Designing a minibinder against the small subunit of exodeoxyribonuclease 7

Our target is the small subunit of exodeoxyribonuclease 7 from Eubacteriales, part of a bacterial enzyme that degrades single-stranded DNA.

Here is the target sequence: MAEKKTKTIEENMIRLNEINNLMGDSSIKLEESFKLYKEGVELVEKCKKQLADVEKQIVILEEQGNKNE

The site is a long, mostly helical surface of leucines, methionines and aromatic rings, interspersed with polar side chains and including a short loop. Our binder has 89 residues and three helices, the second of which makes most of the contacts.

Here is the starting design: SSSAAEAAIPAFDFEELIELWRRFGISASELRAILRRYEGIALSILRHFVEELIERVEEAPESPERDRLLEELRRAYRELEAMIAAAAQ

Predicted complex (target, then binder):
């Protein structure tokens, strides 16, 4: 079962990095900087949820390897 | 390019990293350590966003709105520092 959940994490991290570069550009306006910051907060929260999901999958795989068969 | 060293995240694919570790029989504790490092990098990037915002807001003319924003941003900065420190353990 090859699910590609980590691509979503990678996309979120790539966007965080892109926002980081945009925030460092002094030419953007303060209002846009706040919009980017709020997007960054949402991306971090999504990353944290995705990491928790990955950890749950690791636990399940460990239990299946120990219990089954 | 930009000043964010943590921006090296695109250099690795998180799904690929987990699969490589899983195939080579690493322990769940090692995988969890990797996940915590990943979280720390994301938080560090967000802290940098807050730092940039503080600098920009400090350059604006003084106003009650400006002072309120600075208070909020400085609190967020301290919260992020604590979260980063926790993730680094």
């Amino acid at each position: 079962m090859a699910e590609k959940k980590t691509k979503t994490i990678e996309e979120n991290m790539i966007r965080l990095n892109e926002i980081n570069n945009l925030m460092g550009d002094s030419s953007i306006k303060l209002e846009e900087s706040f919009k980017l910051y709020k997007e960054g907060v949402e991306l971090v929260e999504k990353c944290k949820k995705q990491l928790a999901d990955v950890e749950k999958q690791i636990v399940i795989l460990e239990e299946q390897g120990n219990k089954n068969e | 390019s930009s000043s964010a060293a943590e921006a090296a995240i695109p250099a690795f694919d998180f799904e690929e990293l987990i699969e490589l570790w899983r195939r080579f029989g690493i322990s769940a504790s090692e995988l969890r350590a990797i996940l915590r490092r990943y979280e720390g990098i994301a938080l560090s990037i967000l802290r940098h966003f807050v730092e940039e915002l503080i600098e920009r807001v400090e350059e604006a003319p003084e106003s009650p709105e400006r002072d309120r924003l600075l208070e909020e941003l400085r609190r967020a900065y301290r919260e992020l520092e604590a979260m980063i420190a926790a993730a680094a353990q």

Every structure and every effect on binding here is computed rather than measured. Each mutant is built from the best design so far, the current lead, and compared with it. Residue numbers in swaps always refer to the binder.

We begin with A7S, in the binder's opening loop, where Ala7 only grazes the target's Asn17. The variant is predicted to lose affinity, so the starting design remains the current lead. The mutant has no reliable placement on the target, and so faint an original contact does not explain why.

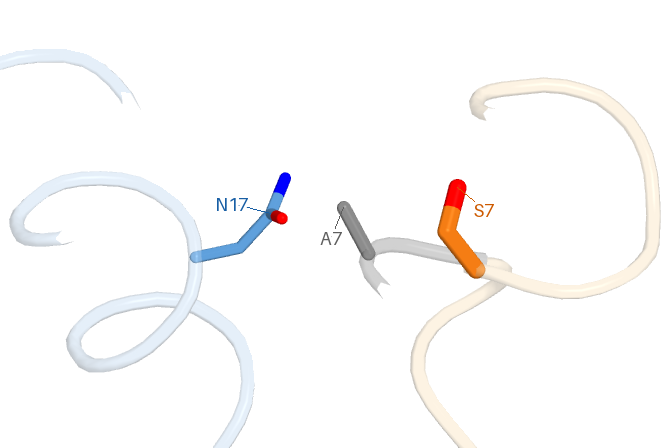
A7S beside the target's Asn17, with the old side chain gray, the new one orange and target residues blue. The close-ups each come from a single predicted structure, whose polar contacts are dashed; the text goes by what most predictions agree on, which may be fewer bonds.

E15D shortens an acidic side chain in the first helix, where Glu15 has no lasting contact with the target. The modelled complex is likely looser than with the current lead, and its arrangement is uncertain. Aspartate suits helices less well than glutamate, so the cost may lie within the binder.

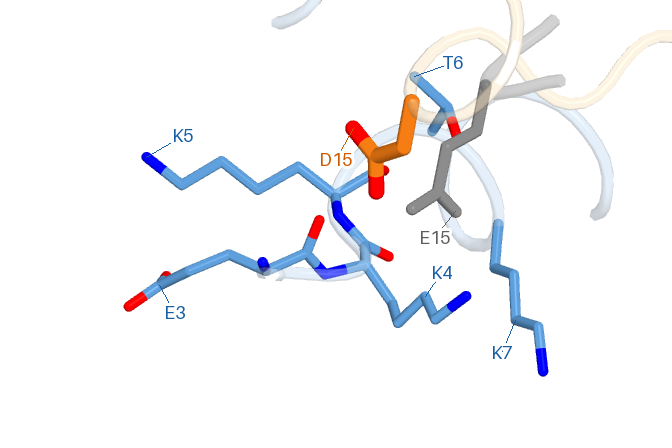
E15D laid onto the earlier design's pose, near target residues Glu3 through Lys7.

Now R56N, in the second helix. Arg56 hydrogen-bonds to the target's Ser33 and to the backbone of Met23, Asp25 and Ile28. Predicted binding goes down against the current lead, with no dependable docking position. Asparagine can form hydrogen bonds too, but it is probably too short to span these partners.

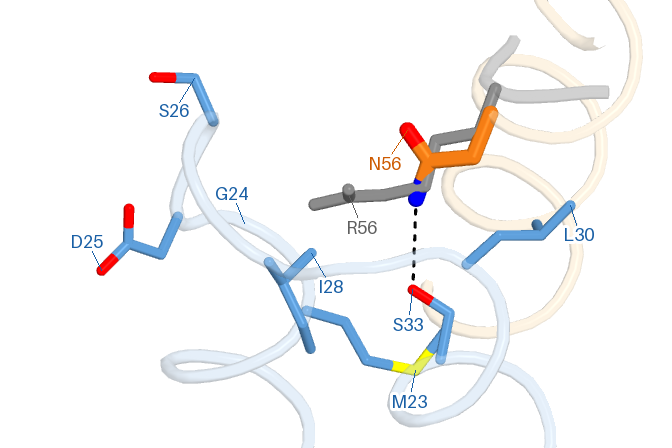
R56N with target residues including Met23, Asp25, Ile28 and Ser33.

R32D reverses a charge earlier in that helix, where Arg32 lies against the target's Glu55 and forms a salt bridge with it. The variant's computed grip is looser than before, and its position is unresolved. Losing the salt bridge is a plausible cause, perhaps compounded by putting an acid beside an acid.

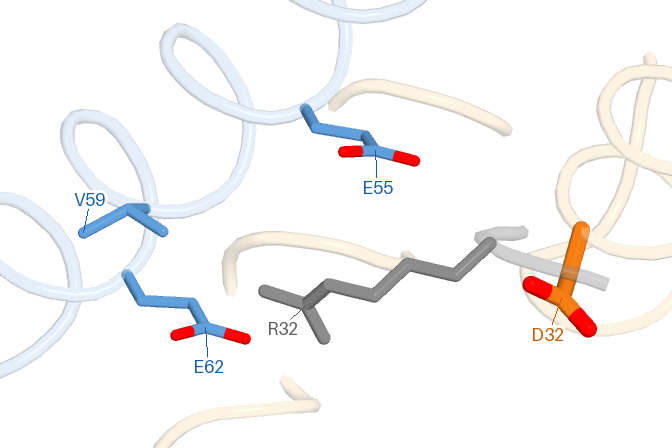
R32D with the target's Glu55, Val59 and Glu62.

L73K takes us to the third helix, where Leu73 rests on the target's Phe34. This variant shows reduced binding in the prediction, without a trustworthy pose. Lysine's charged tip is probably a poor substitute for leucine as cover for an aromatic ring.

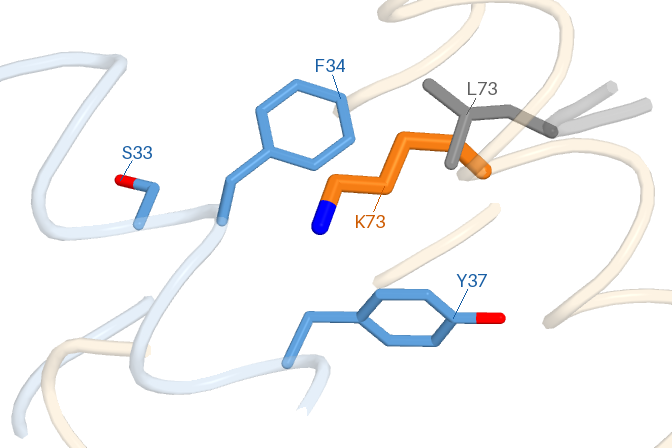
L73K laid onto the earlier design's pose, with the target's Ser33, Phe34 and Tyr37.

R37P changes the binder's Arg37, which sits in the second helix without steadily touching the target. The variant is expected to lose affinity, and no clear binding mode emerges. Proline lacks the backbone hydrogen a helix needs, so it may distort the segment that carries most of the interface.

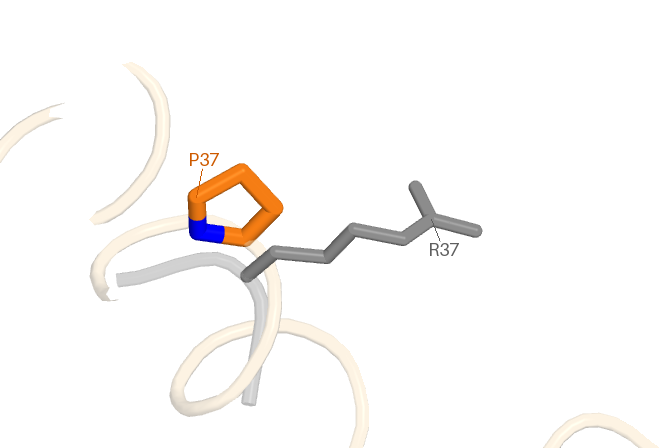
R37P, with no target residue close enough to be drawn.

With F49Q we reach the heart of the second helix, where Phe49 contacts the target's Leu16, Ile19, Asn20, Met23 and Gly40. The predicted complex is likely looser than with the current lead, and its geometry is unsettled. This patch is largely nonpolar, and glutamine's amide would presumably give up water there for little return.

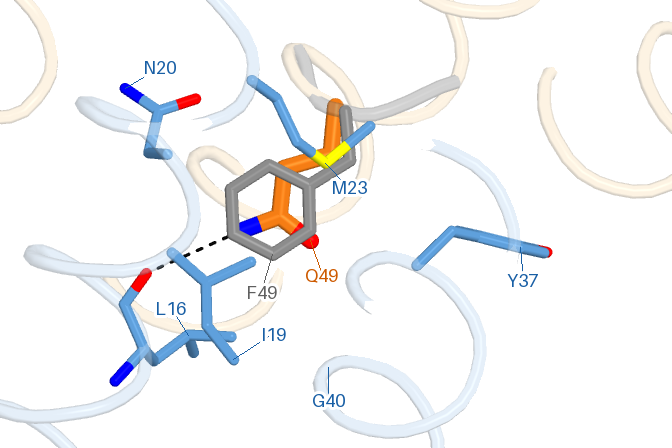
F49Q with the target's Leu16, Ile19, Asn20, Met23, Tyr37 and Gly40.

R32P returns to the binder's Arg32 and its salt bridge with the target's Glu55. Computed binding is down, and the mutant cannot be placed with confidence. Like aspartate, proline removes the positive charge, which may be the shared cause, and it could also bend the helix.

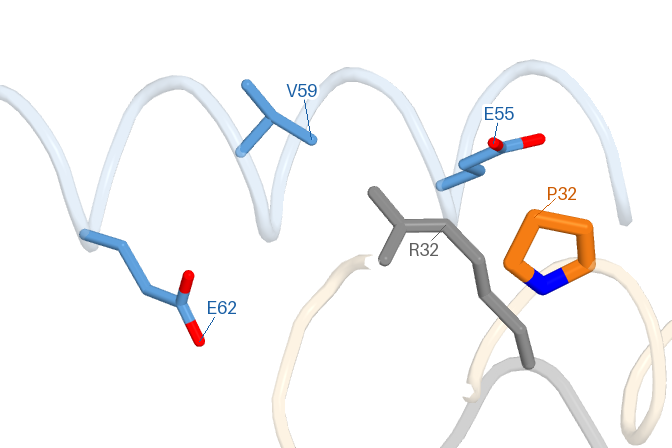
R32P with the target's Glu55, Val59 and Glu62.

I45V trims one carbon from Ile45, a second-helix residue that leans on the target's Leu16 and Asn20. The modelled grip is looser than before, with no convincing pose. Valine may give up some packing while offering the neighbouring target asparagine nothing in exchange.

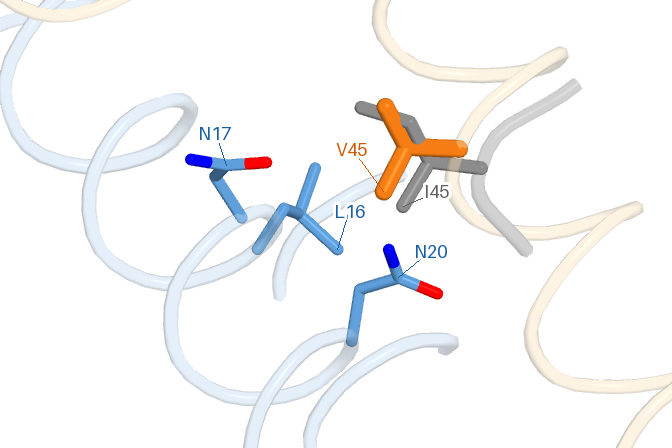
I45V with the target's Leu16, Asn17 and Asn20.

R56W puts a large ring in place of Arg56, the binder's hydrogen-bonding link to the target's loop and Ser33. The variant shows reduced predicted binding, and its placement is doubtful. Neither tryptophan nor asparagine offers arginine's flexible reach and multiple donors, which suggests that this combination is what counts.

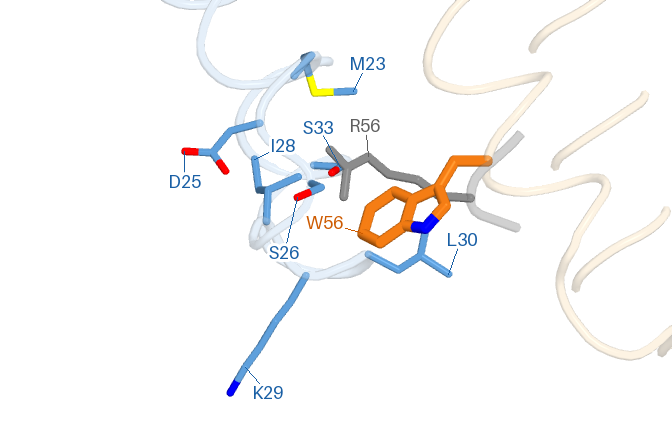
R56W with target residues including Met23, Asp25, Ile28 and Ser33.

E52G removes the side chain of Glu52, which sits in the second helix and just brushes the target's Met23. The variant loses affinity in the calculation and finds no well-defined position. With so little contact at stake, glycine's tendency to loosen a helix is the likelier reason.

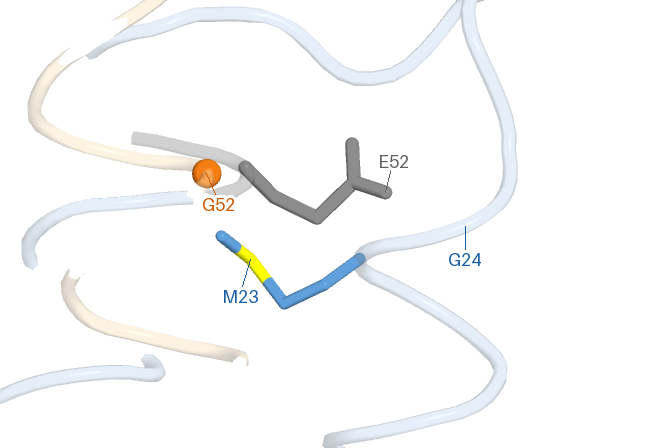
E52G beside the target's Met23 and Gly24.

E52D keeps the charge at that position but shortens the side chain that skims the target's Met23. The computed complex is likely looser than with the current lead, again with an uncertain arrangement. Charge alone seems insufficient, and both aspartate and glycine are weaker helix formers than glutamate.

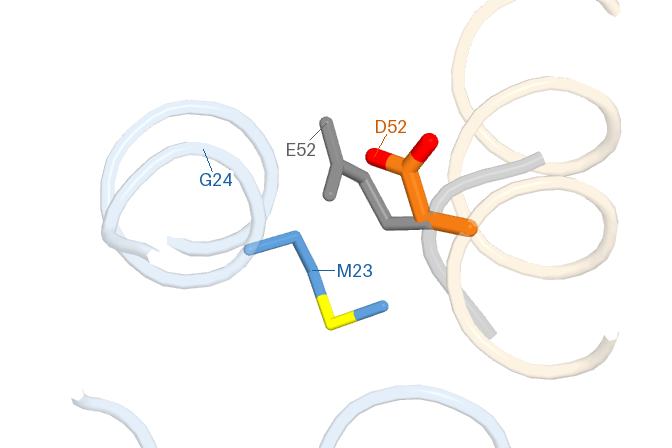
E52D beside the target's Met23 and Gly24.

L69F enlarges Leu69, a third-helix residue in contact with the target's Phe34. Predicted binding falls relative to the current lead, and no secure pose is found. Two aromatic rings can pair well, but here the bulkier, stiffer side chain may not fit.

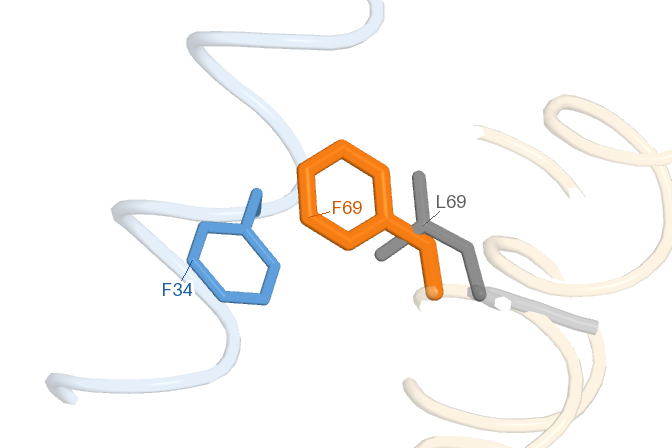
L69F beside the target's Phe34.

A28V adds bulk near the start of the second helix, where Ala28 sits against the target's Glu62. The variant's expected grip is looser than before, and how it would dock is unclear. There may be little room here for a branched side chain.

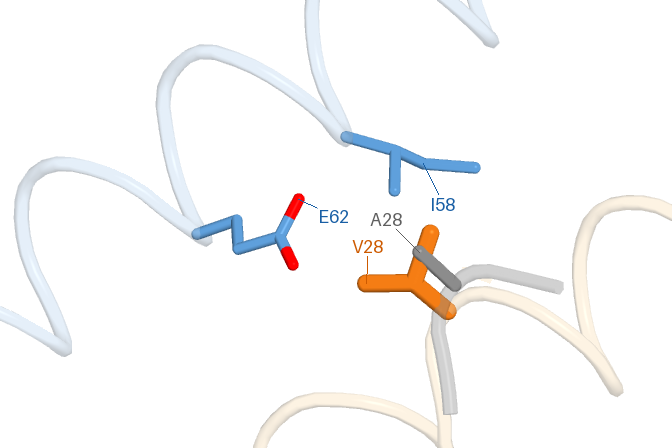
A28V with the target's Ile58 and Glu62.

A28L tries a longer side chain at that same contact with the target's Glu62. The model shows reduced binding and leaves the pose unresolved. Leucine is comfortable in helices, so crowding, or greasy bulk beside a charge, best fits both swaps.

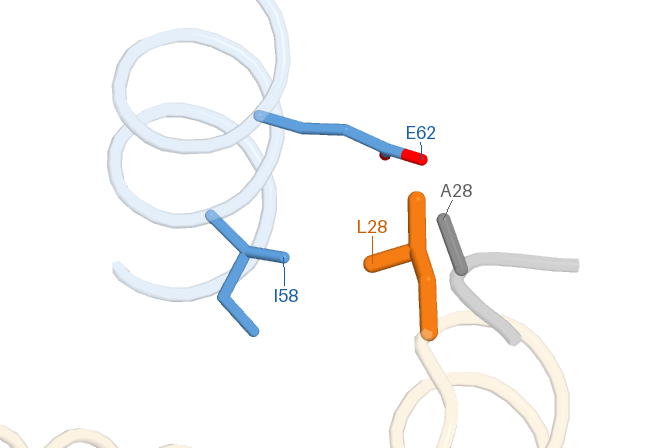
A28L with the target's Ile58 and Glu62.

V50L lengthens Val50, which meets the target's Tyr37 from the second helix. The variant is predicted to lose affinity and has no reliable orientation, so the starting design is still the current lead. Both side chains are nonpolar, which points to shape: leucine may press too far toward the ring.

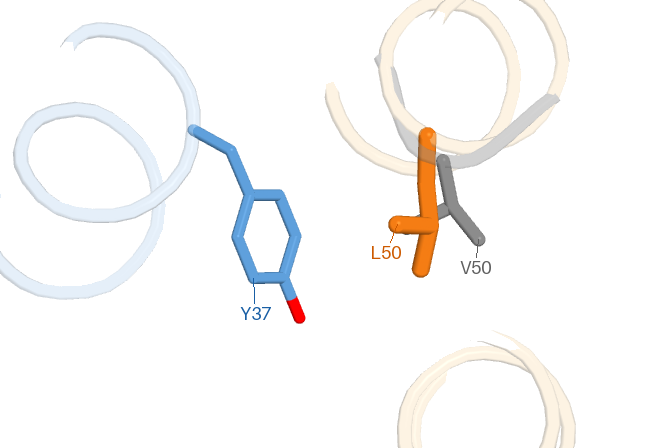
V50L beside the target's Tyr37.

F49I replaces the ring of Phe49, which touches the target's Leu16, Ile19, Asn20, Met23 and Gly40, with a smaller, branched hydrocarbon. The predicted complex is likely far tighter than with the current lead, and we carry this swap forward.

Ile49 keeps the target's Ile19, Asn20 and Met23, lets go of Leu16 and Gly40, and picks up Tyr37. Elsewhere, the binder's Ile45 gains the target's Asn17 and its Leu73 reaches Tyr37, while its Val57 loses the target's Leu30. Isoleucine may let the helices settle together better than the ring does while, unlike glutamine, keeping the patch nonpolar.

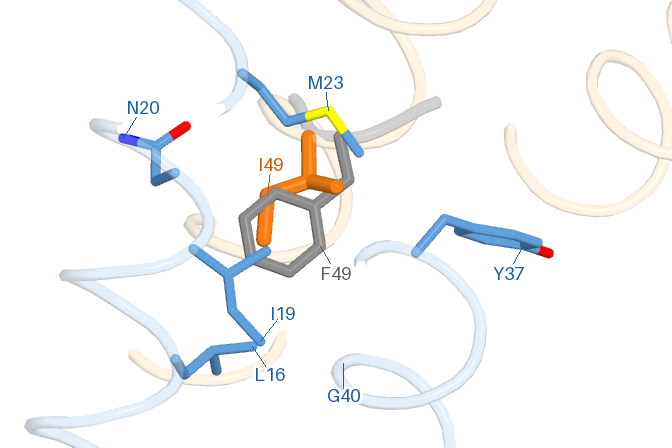
F49I with the target's Leu16, Ile19, Asn20, Met23, Tyr37 and Gly40.

On that background comes I45N, where Ile45 now touches the target's Leu16, Asn17 and Asn20. Predicted binding goes up against the current lead, so F49I + I45N takes its place.

Asn45 stays against the target's Leu16 and hydrogen-bonds to Asn20. Its contact with Asn17 goes, as does one between the binder's Ile18 and the target's Val54. The new hydrogen bond, which valine cannot make, probably outweighs those losses. Remember, though, that valine was tried alongside Phe49 and asparagine alongside Ile49.

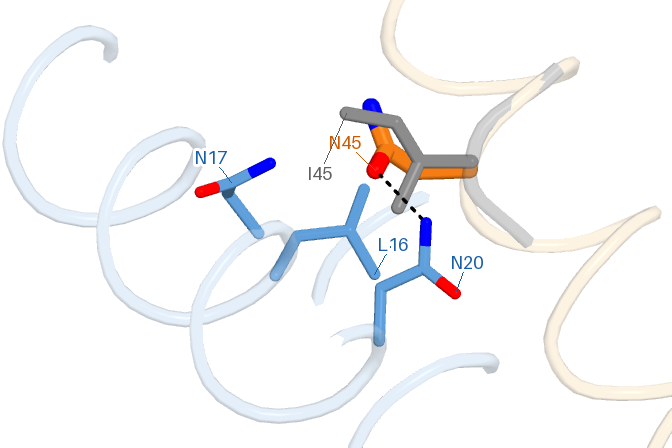
I45N with the target's Leu16, Asn17 and Asn20.

L35Y changes Leu35, a second-helix residue nestled against the target's Leu51, Val54 and Glu55. The variant's modelled grip is far looser than before, and the current lead stands. Tyr35 still touches the target's Leu51 and Val54 but loses Glu55. That alone hardly explains so large a drop; the long, hydroxyl-tipped ring may fit poorly where leucine sits snugly.

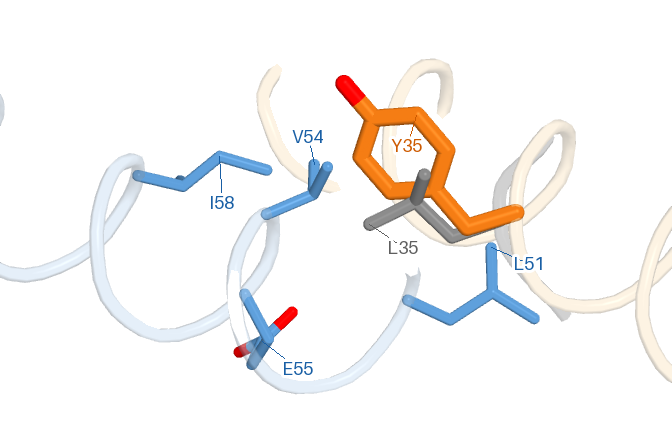
L35Y with the target's Leu51, Val54, Glu55 and Ile58.

The best design overall is therefore F49I + I45N. It is predicted to bind far better than the start, and its interface is modelled with confidence.

Here is its sequence: SSSAAEAAIPAFDFEELIELWRRFGISASELRAILRRYEGIALSNLRHIVEELIERVEEAPESPERDRLLEELRRAYRELEAMIAAAAQ

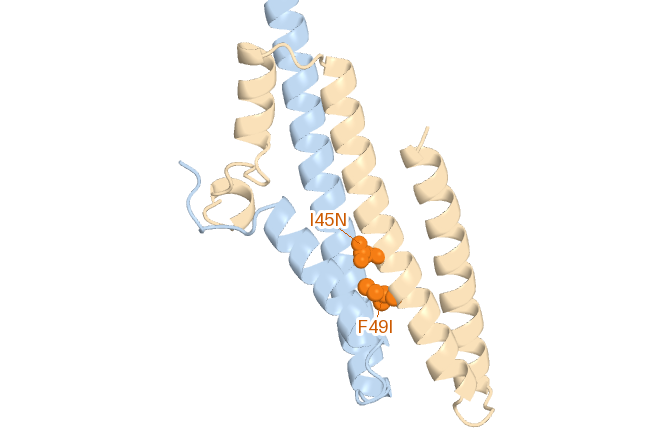
The final complex, with the target pale blue, the binder pale orange and the F49I and I45N side chains as orange spheres.

So what does this target want? The predictions favor a long binder helix with well-fitted nonpolar side chains: isoleucine at 49 against the target's Ile19, Met23 and Tyr37, valine at 50 against Tyr37, and leucine at 35 against Leu51 and Val54. From the third helix, leucines at 69 and 73 cover the target's Phe34 and Tyr37. The binder's Phe14, Tyr38, Leu46 and Leu53 also make broad contacts, though none is tested here.

They favor polar groups where the target supplies a partner. Asparagine at binder position 45, alongside Ile49, hydrogen-bonds to the target's Asn20. Arginine at 56 reaches the target's Ser33 and the Ile28 backbone, and arginine at 32 pairs with Glu55 and Glu62 in the final model.

They argue against extra bulk at binder positions 28, 35, 50 and 69, glutamine at 49, lysine at 73, valine at 45, and replacing either of those arginines. They also disfavor proline, glycine and aspartate at the helical positions tried, even those with little target contact. Since most of these mutants lack a dependable pose, the explanations remain inferences, but the modelled preference is for intact helices, close-fitting nonpolar side chains and polar groups that each find a partner.